User: The target is thioredoxin domain-containing protein 17: MASCEEVSVSGYAEFTSAVRRLQGREIFALFSGSKDAGGESWCPDCVAAEPVVRSALNTLPEGAVFIYCQVGDRAYWKNKDNEFRKQLQLTAVPTLLKYGSPQKLVEEECLKPELVSMLFSED

The starting nanobody, numbered sequentially along its chain, is: EVQLVESGGGLVQPGGSLRLSCAASGRTFGANSLGWYRQAPGKGRELVAGIITIFNETGYADSVKGRFTISRDNAKNTLYLQMNSLRPEDTAVYYCAFGYGKGYIGSEENYNYWGQGTLVTVSS

This is the structural model for those sequences.
Amino acid sequence: MASCEEVSVSGYAEFTSAVRRLQGREIFALFSGSKDAGGESWCPDCVAAEPVVRSALNTLPEGAVFIYCQVGDRAYWKNKDNEFRKQLQLTAVPTLLKYGSPQKLVEEECLKPELVSMLFSED
Amino acid sequence: EVQLVESGGGLVQPGGSLRLSCAASGRTFGANSLGWYRQAPGKGRELVAGIITIFNETGYADSVKGRFTISRDNAKNTLYLQMNSLRPEDTAVYYCAFGYGKGYIGSEENYNYWGQGTLVTVSS
Repeated sequence: MASCEEVSVSGYAEFTSAVRRLQGREIFALFSGSKDAGGESWCPDCVAAEPVVRSALNTLPEGAVFIYCQVGDRAYWKNKDNEFRKQLQLTAVPTLLKYGSPQKLVEEECLKPELVSMLFSED
Repeated sequence: EVQLVESGGGLVQPGGSLRLSCAASGRTFGANSLGWYRQAPGKGRELVAGIITIFNETGYADSVKGRFTISRDNAKNTLYLQMNSLRPEDTAVYYCAFGYGKGYIGSEENYNYWGQGTLVTVSS
């Protein structure tokens, strides 16, 4: 089975730099509330969603890239003018999306393995 | 389904100004390429101005740089084109376009939805 390439980024600037570097690739991204020093996200749904999404990574198309993006701490995320909300029009964390398409899963949808696998395998 | 409706076109004298609006309805989530194109009579459609939203980057055709400004209002789901110092060669049907293209402002294949157009005539 082909392994997927994973890129971990934190914050909007790192996310956009990764997307620019990876242009031409199929890119899937999980946006998650950032992990604190103890290694756990401030976002309970993100904590629950991460293992579900990671368990489905083997269903990604060959050559795809998975970006794990920590959006920022809770204060940053609650600011409605943050870059993710303004530029990507993200409304919630977790959000799992296919870059360059309208396809996305938000919040509890990211906890459903069947939905995650369908997102990863859609043409 | 996304629908795009342009407005603000009309007849204007050389040196004048117009502001075009493009109201988008439906689900526009993930739309990364926003643009204005124009087509003069007997000519091909050409890019006028575009935004790549993820990078917050704008681009303009050389013929309109310094005269036209593209902008958007996310709350109203509306794209704008402010056109100043208009010239007769700016006469065209102007189209707005939204798409999910991967960072290429000027390529028409990056745009998935197109409006029906609004006519701008610049004449004495």

Where does it sit?

Advisor: All structures and binding effects here are model predictions, so experiments could disagree. The site spans the target's helical stretch from Tyr12 to Arg20, residues Lys86 to Leu90, and the region from Leu97 to Lys104.

In CDR1, Phe29 rests against target Gln89, Leu90, Leu97 and Lys104. In CDR2, Ile54 and Phe55 cover the helix, and Glu57 forms a salt bridge with target Arg20. In CDR3, Tyr100 lies on the target's Gly100–Ser101–Pro102 loop. Framework residues Arg72 and Asn74 hydrogen-bond to target Gln87 and Lys86, respectively.

User: The first trial is N56S with Y100S. Is it a poorer binder than the parent, the best design so far?

Advisor: Yes, it is predicted to be poorer. In the parent, Asn56 in CDR2 leans on target Gln87 and Tyr100 covers the loop. The variant has no reliable pose. Serine may be too small to replace either contact, but the two effects can't be separated.

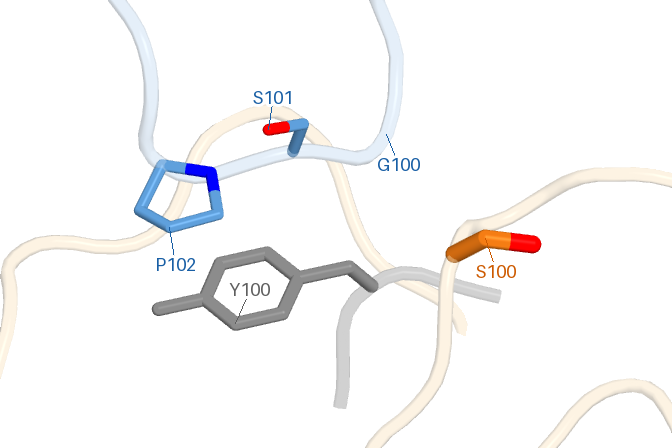
Y100S beside target Gly100, Ser101 and Pro102, with the old side chain gray, the new one orange and target residues blue. In every panel, a dashed line is a polar contact in that particular model; the text follows the consensus of the predictions, so the two can differ.

User: Would I54F with F55Q bind weaker or stronger?

Advisor: Much weaker, the model suggests. Ile54 nestles among target Phe15, Val19, Leu88 and Tyr99, while Phe55 lies on Thr16 and Arg20. No dependable pose emerges, but a ring might crowd the first spot, and glutamine offers less nonpolar surface at the second.

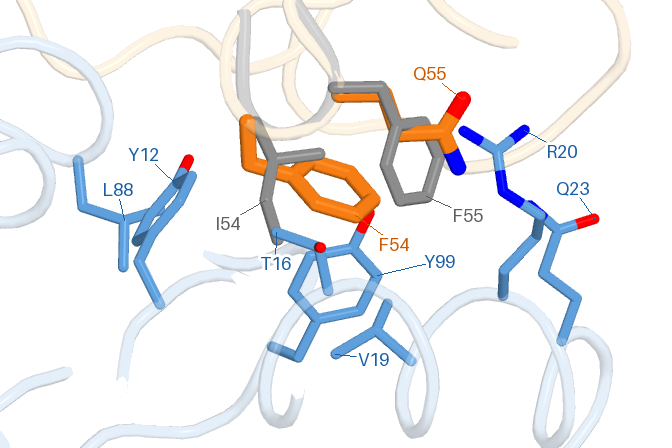
I54F and F55Q overlaid on the parent's pose, near target Tyr12, Thr16, Val19, Arg20, Leu88 and Tyr99.

User: Assume G30S and F55L are introduced. Is binding predicted to drop?

Advisor: Yes, it is predicted to drop sharply. Gly30 in CDR1 only grazes target Ser101, and the variant can't be placed with confidence. Serine may restrict the loop's backbone, or leucine may cover the helix less well than a flat ring.

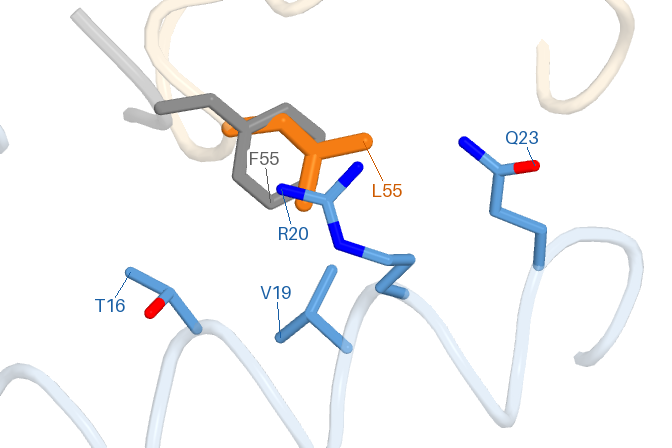
F55L with target Thr16, Val19, Arg20 and Gln23.

User: Suppose T28D, A31I, Y100F and S107N are present. Does the nanobody become a poorer binder?

Advisor: No, a better one by prediction, and it becomes the parent. Thr28 only brushes target Gln89, whereas Asp28 hydrogen-bonds to it through the backbone and forms a salt bridge with target Lys104. Ile31 reaches Gln89, where alanine has no lasting contact. Phe100 keeps the loop contacts, and position 107 in CDR3 stays uninvolved.

Binder Arg27 also meets target Gln89, Gly30 makes a backbone-to-backbone hydrogen bond with Leu88, and Phe29 trades Leu97 for Val106. The Ile54 contact with target Val19 and the Asn74 hydrogen bond disappear. A better-anchored CDR1 is a plausible explanation, though no single mutation can take the credit.

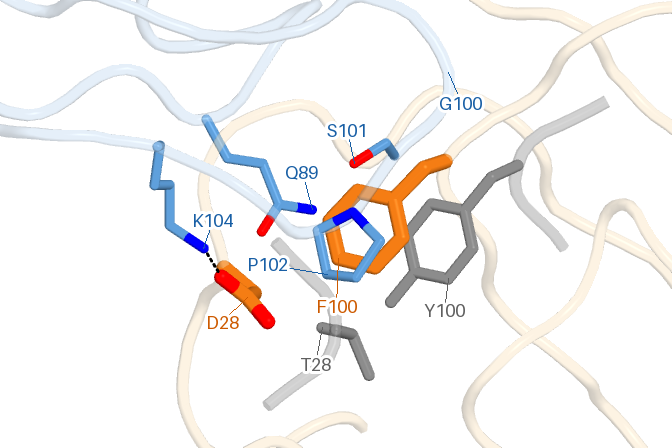
Y100F and T28D with target Gln89, Gly100, Ser101, Pro102 and Lys104.

User: What happens to binding with D28L, F29K, N32Q and G103E?

Advisor: Predicted binding falls steeply, with no trustworthy pose. Leu28 cannot form the salt bridge, and Lys29 puts a positive charge where phenylalanine touches target Lys104. Asn32 and CDR3's Gly103 have only glancing contacts in the parent, so their role is harder to judge.

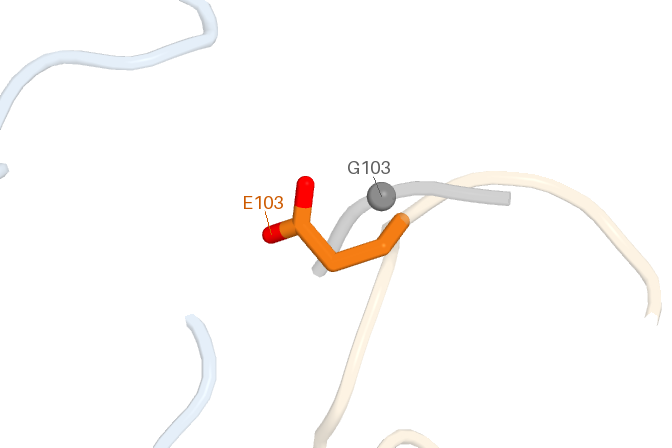
G103E overlaid on the parent's pose, with no target residue close enough to draw.

User: Is the variant with D28S, N32G, T53Q and F55W a poorer binder?

Advisor: Yes, far poorer in the prediction. Ser28 gives up the charge that pairs with target Lys104, and Gly32 may loosen CDR1. In CDR2, glutamine replaces a short threonine that hydrogen-bonds to the backbone of target Gln87, and tryptophan adds bulk against the helix. Without a convincing pose, any of these could be responsible.

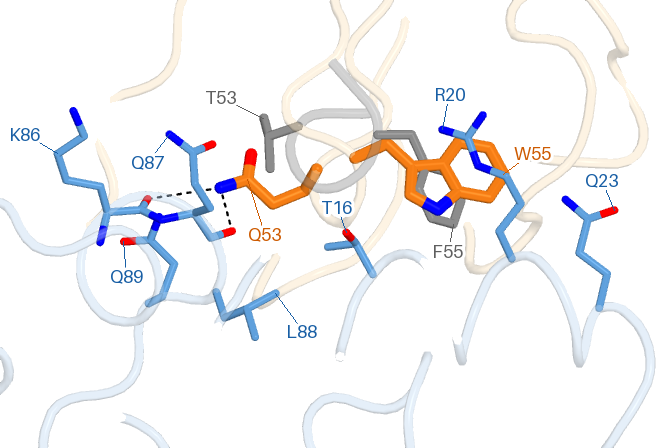
F55W and T53Q near target Thr16, Arg20, Gln23, Gln87 and Leu88.

User: Would F100T alone bind weaker or stronger?

Advisor: Much weaker, according to the model, which no longer settles on a pose. This trial isolates binder position 100. Glycine and proline in the target loop offer surfaces that suit an aromatic face, and a small, branched threonine probably cannot cover them.

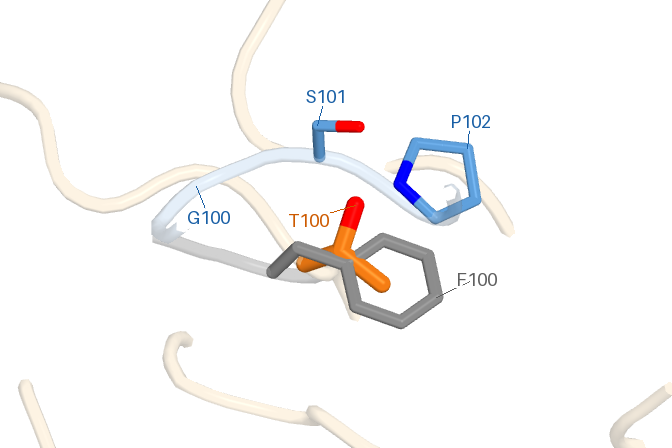
F100T overlaid on the parent's pose, beside target Gly100, Ser101 and Pro102.

User: Assume D28V, F29Y, T53V and F100A are introduced. Is binding predicted to drop?

Advisor: Yes, a large drop is predicted, and the placement is uncertain. The valines remove Asp28's charge and Thr53's hydroxyl, while Tyr29 adds a hydroxyl to a ring already surrounded by target residues. Ala100 removes the ring over the loop, which could be enough given F100T.

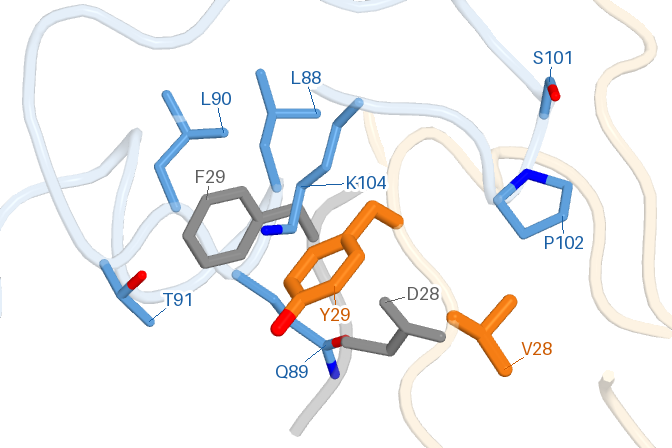
F29Y and D28V near target Gln89, Leu90, Thr91 and Lys104.

User: Suppose G30A and F100L are present. Is it a poorer binder?

Advisor: Yes, it is expected to be much poorer, and it lacks a credible pose. Leucine is nonpolar but offers the target loop no flat face. Alanine may also disturb the close backbone pairing of Gly30 with target Leu88.

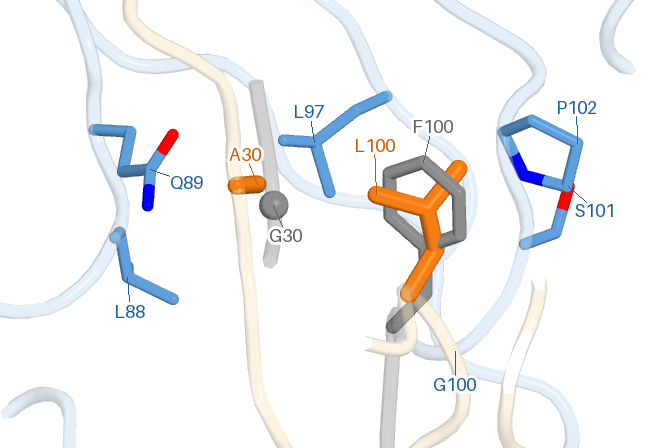
F100L and G30A overlaid on the parent's pose, near target Leu88, Gln89, Gly100, Ser101 and Pro102.

User: What do G30P and I31L do to binding?

Advisor: Computed binding decreases. Proline has no backbone NH and restricts the loop's shape, which may explain why the hydrogen bond to target Leu88 disappears. Leu31 only skims target Gln89, and both Arg27 and Asp28 lose their contacts. Ile54 regains target Val19, apparently too little to compensate.

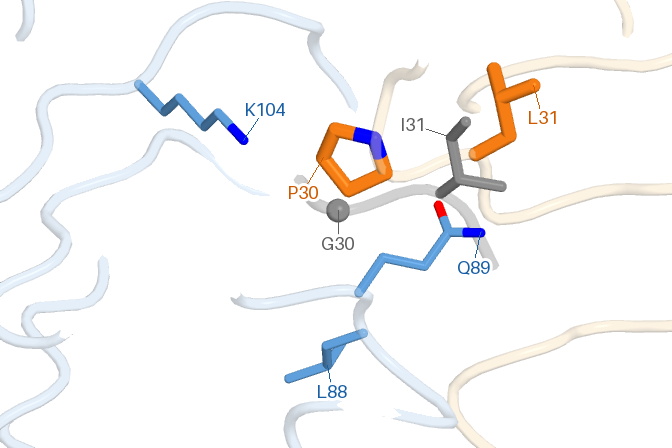
I31L and G30P with target Leu88, Gln89 and Lys104.

User: Is D28E with I31A a poorer binder?

Advisor: Yes, predicted to be far poorer. Glu28 keeps the charge but holds neither target Lys104 nor Gln89, and Ala31 hardly reaches Gln89. Arg27 loses Gln89 too, and Phe29 leaves target Leu90 and Lys104, although Ile54 picks up Val19. Aspartate's shorter reach, isoleucine's bulk or both may be what keeps CDR1 seated.

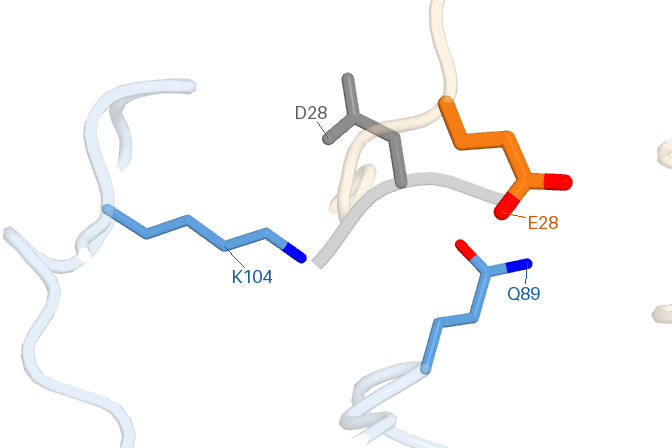
D28E with target Gln89 and Lys104.

User: Would F29N bind weaker or stronger?

Advisor: Stronger, the model indicates, so this is the new parent. Phe29 touches target Leu90, Thr91, Thr95, Lys104 and Val106. Asn29 gives up Thr95 and Val106 but keeps Leu90 and Lys104, and hydrogen-bonds to both the backbone and side chain of Thr91. Well-matched polar bonds seem to be worth more here than the ring's wider coverage. Binder Thr53 and Arg72 also gain hydrogen bonds, to target Gln87 and Lys86 respectively.

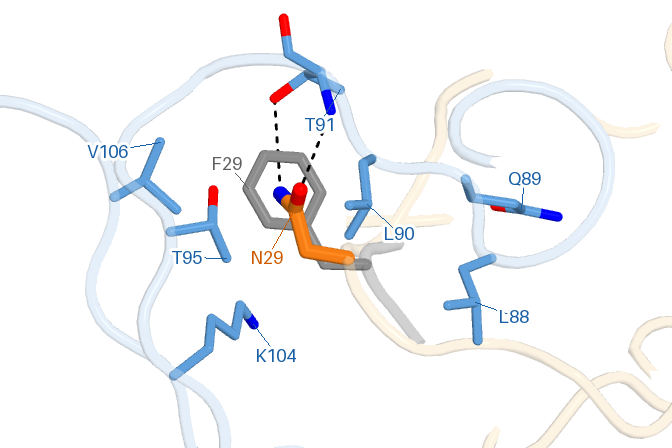
F29N among target Leu90, Thr91, Thr95, Lys104 and Val106.

User: Assume T53Q and F55L are introduced. Is binding predicted to drop?

Advisor: Yes, heavily, and the predicted pose is unreliable. Thr53 sits against target Gln87 and hydrogen-bonds with it, an arrangement glutamine may be too long for. Leu55 takes the ring off target Val19 and Arg20. Both mutations appear in earlier losing variants, but never alone.

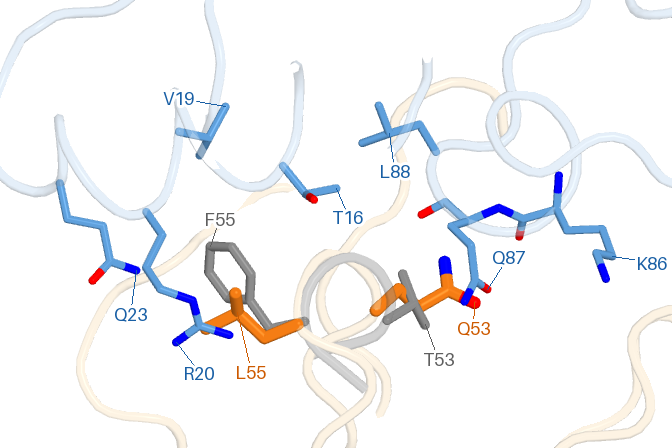
F55L and T53Q overlaid on the parent's pose, near target Val19, Arg20, Lys86 and Gln87.

User: Suppose I54L and F100Y are present. Does it become a poorer binder?

Advisor: No, it is modelled as a better one, and both mutations carry forward. Leu54 keeps the backbone hydrogen bond to target Tyr12 and the contact with Tyr99, but shifts from Gln87 and Leu88 toward Tyr12, Phe15 and Thr16. Its different branching may suit the helix. Binder Asn32 now rests on target Leu88. Tyr100 touches the same loop residues as phenylalanine, so the contacts don't show whether its hydroxyl helps.

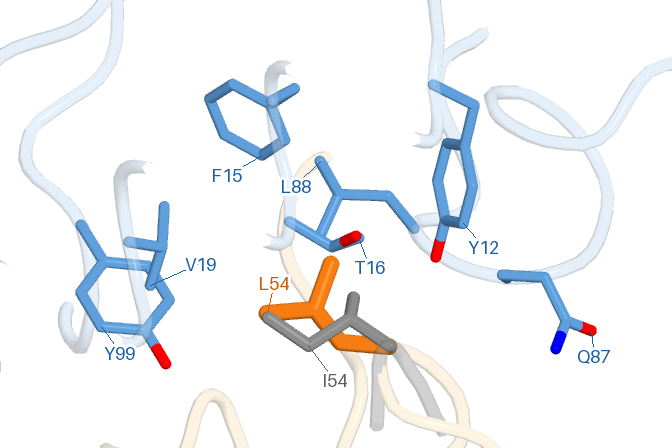
I54L among target Tyr12, Phe15, Thr16, Gln87, Leu88 and Tyr99.

User: What happens to binding with N29G and N32G?

Advisor: It decreases greatly in the prediction. Gly29 loses the hydrogen bonds to target Thr91, Gly32 loses Leu88, and the contacts of Arg27 and Asp28 go too. Ile31 now meets target Leu88 and Tyr99, and Leu54 gains Val19. The glycines probably remove anchors and make CDR1 too flexible.

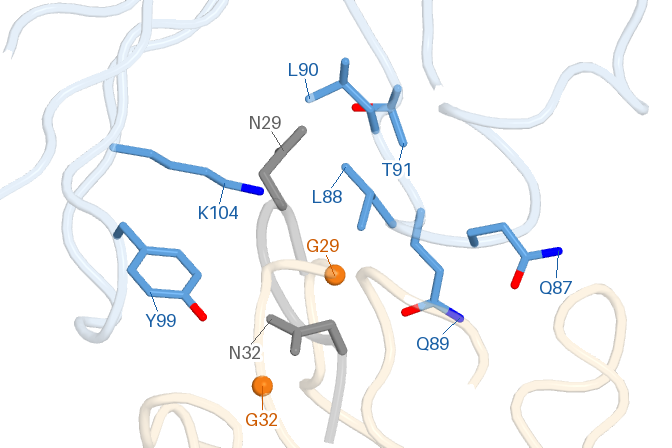
N29G and N32G near target Leu88, Gln89, Leu90, Thr91 and Lys104.

User: Which design is best overall?

Advisor: The one carrying T28D, F29N, A31I, I54L and S107N, with Tyr100 restored. It has a confidently modelled interface and is predicted to bind far better than the start.

Its sequence is: EVQLVESGGGLVQPGGSLRLSCAASGRDNGINSLGWYRQAPGKGRELVAGIITLFNETGYADSVKGRFTISRDNAKNTLYLQMNSLRPEDTAVYYCAFGYGKGYIGNEENYNYWGQGTLVTVSS

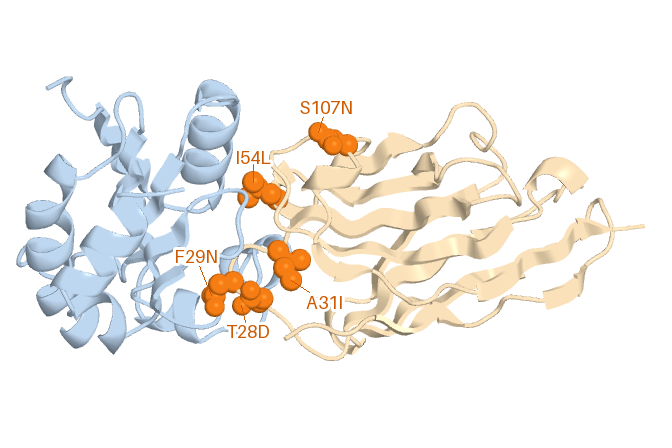
The final complex, with the target pale blue, the binder pale orange and side chains that differ from the start as orange spheres.

User: What does this target want from a binder?

Advisor: The predictions favor a CDR1 fitted closely to target Leu88 through Thr91, with Asp28 pairing with Lys104, Asn29 hydrogen-bonding to Thr91, Gly30 against the Leu88 backbone, Ile31 on Gln89 and Asn32 on Leu88. In CDR2, they favor a short, polar Thr53 at target Gln87, aliphatic Leu54 and aromatic Phe55 on the helix, and acidic Glu57 opposite Arg20. CDR3 position 100 does best with tyrosine or phenylalanine over the target's Gly100–Pro102 loop.

They argue against a non-aromatic residue at binder position 100, extra glycines in CDR1, and replacing Asp28, Gly30, Thr53 or Phe55. The evidence is most direct for Asn29 and the ring at 100, since the other positions change only in combination.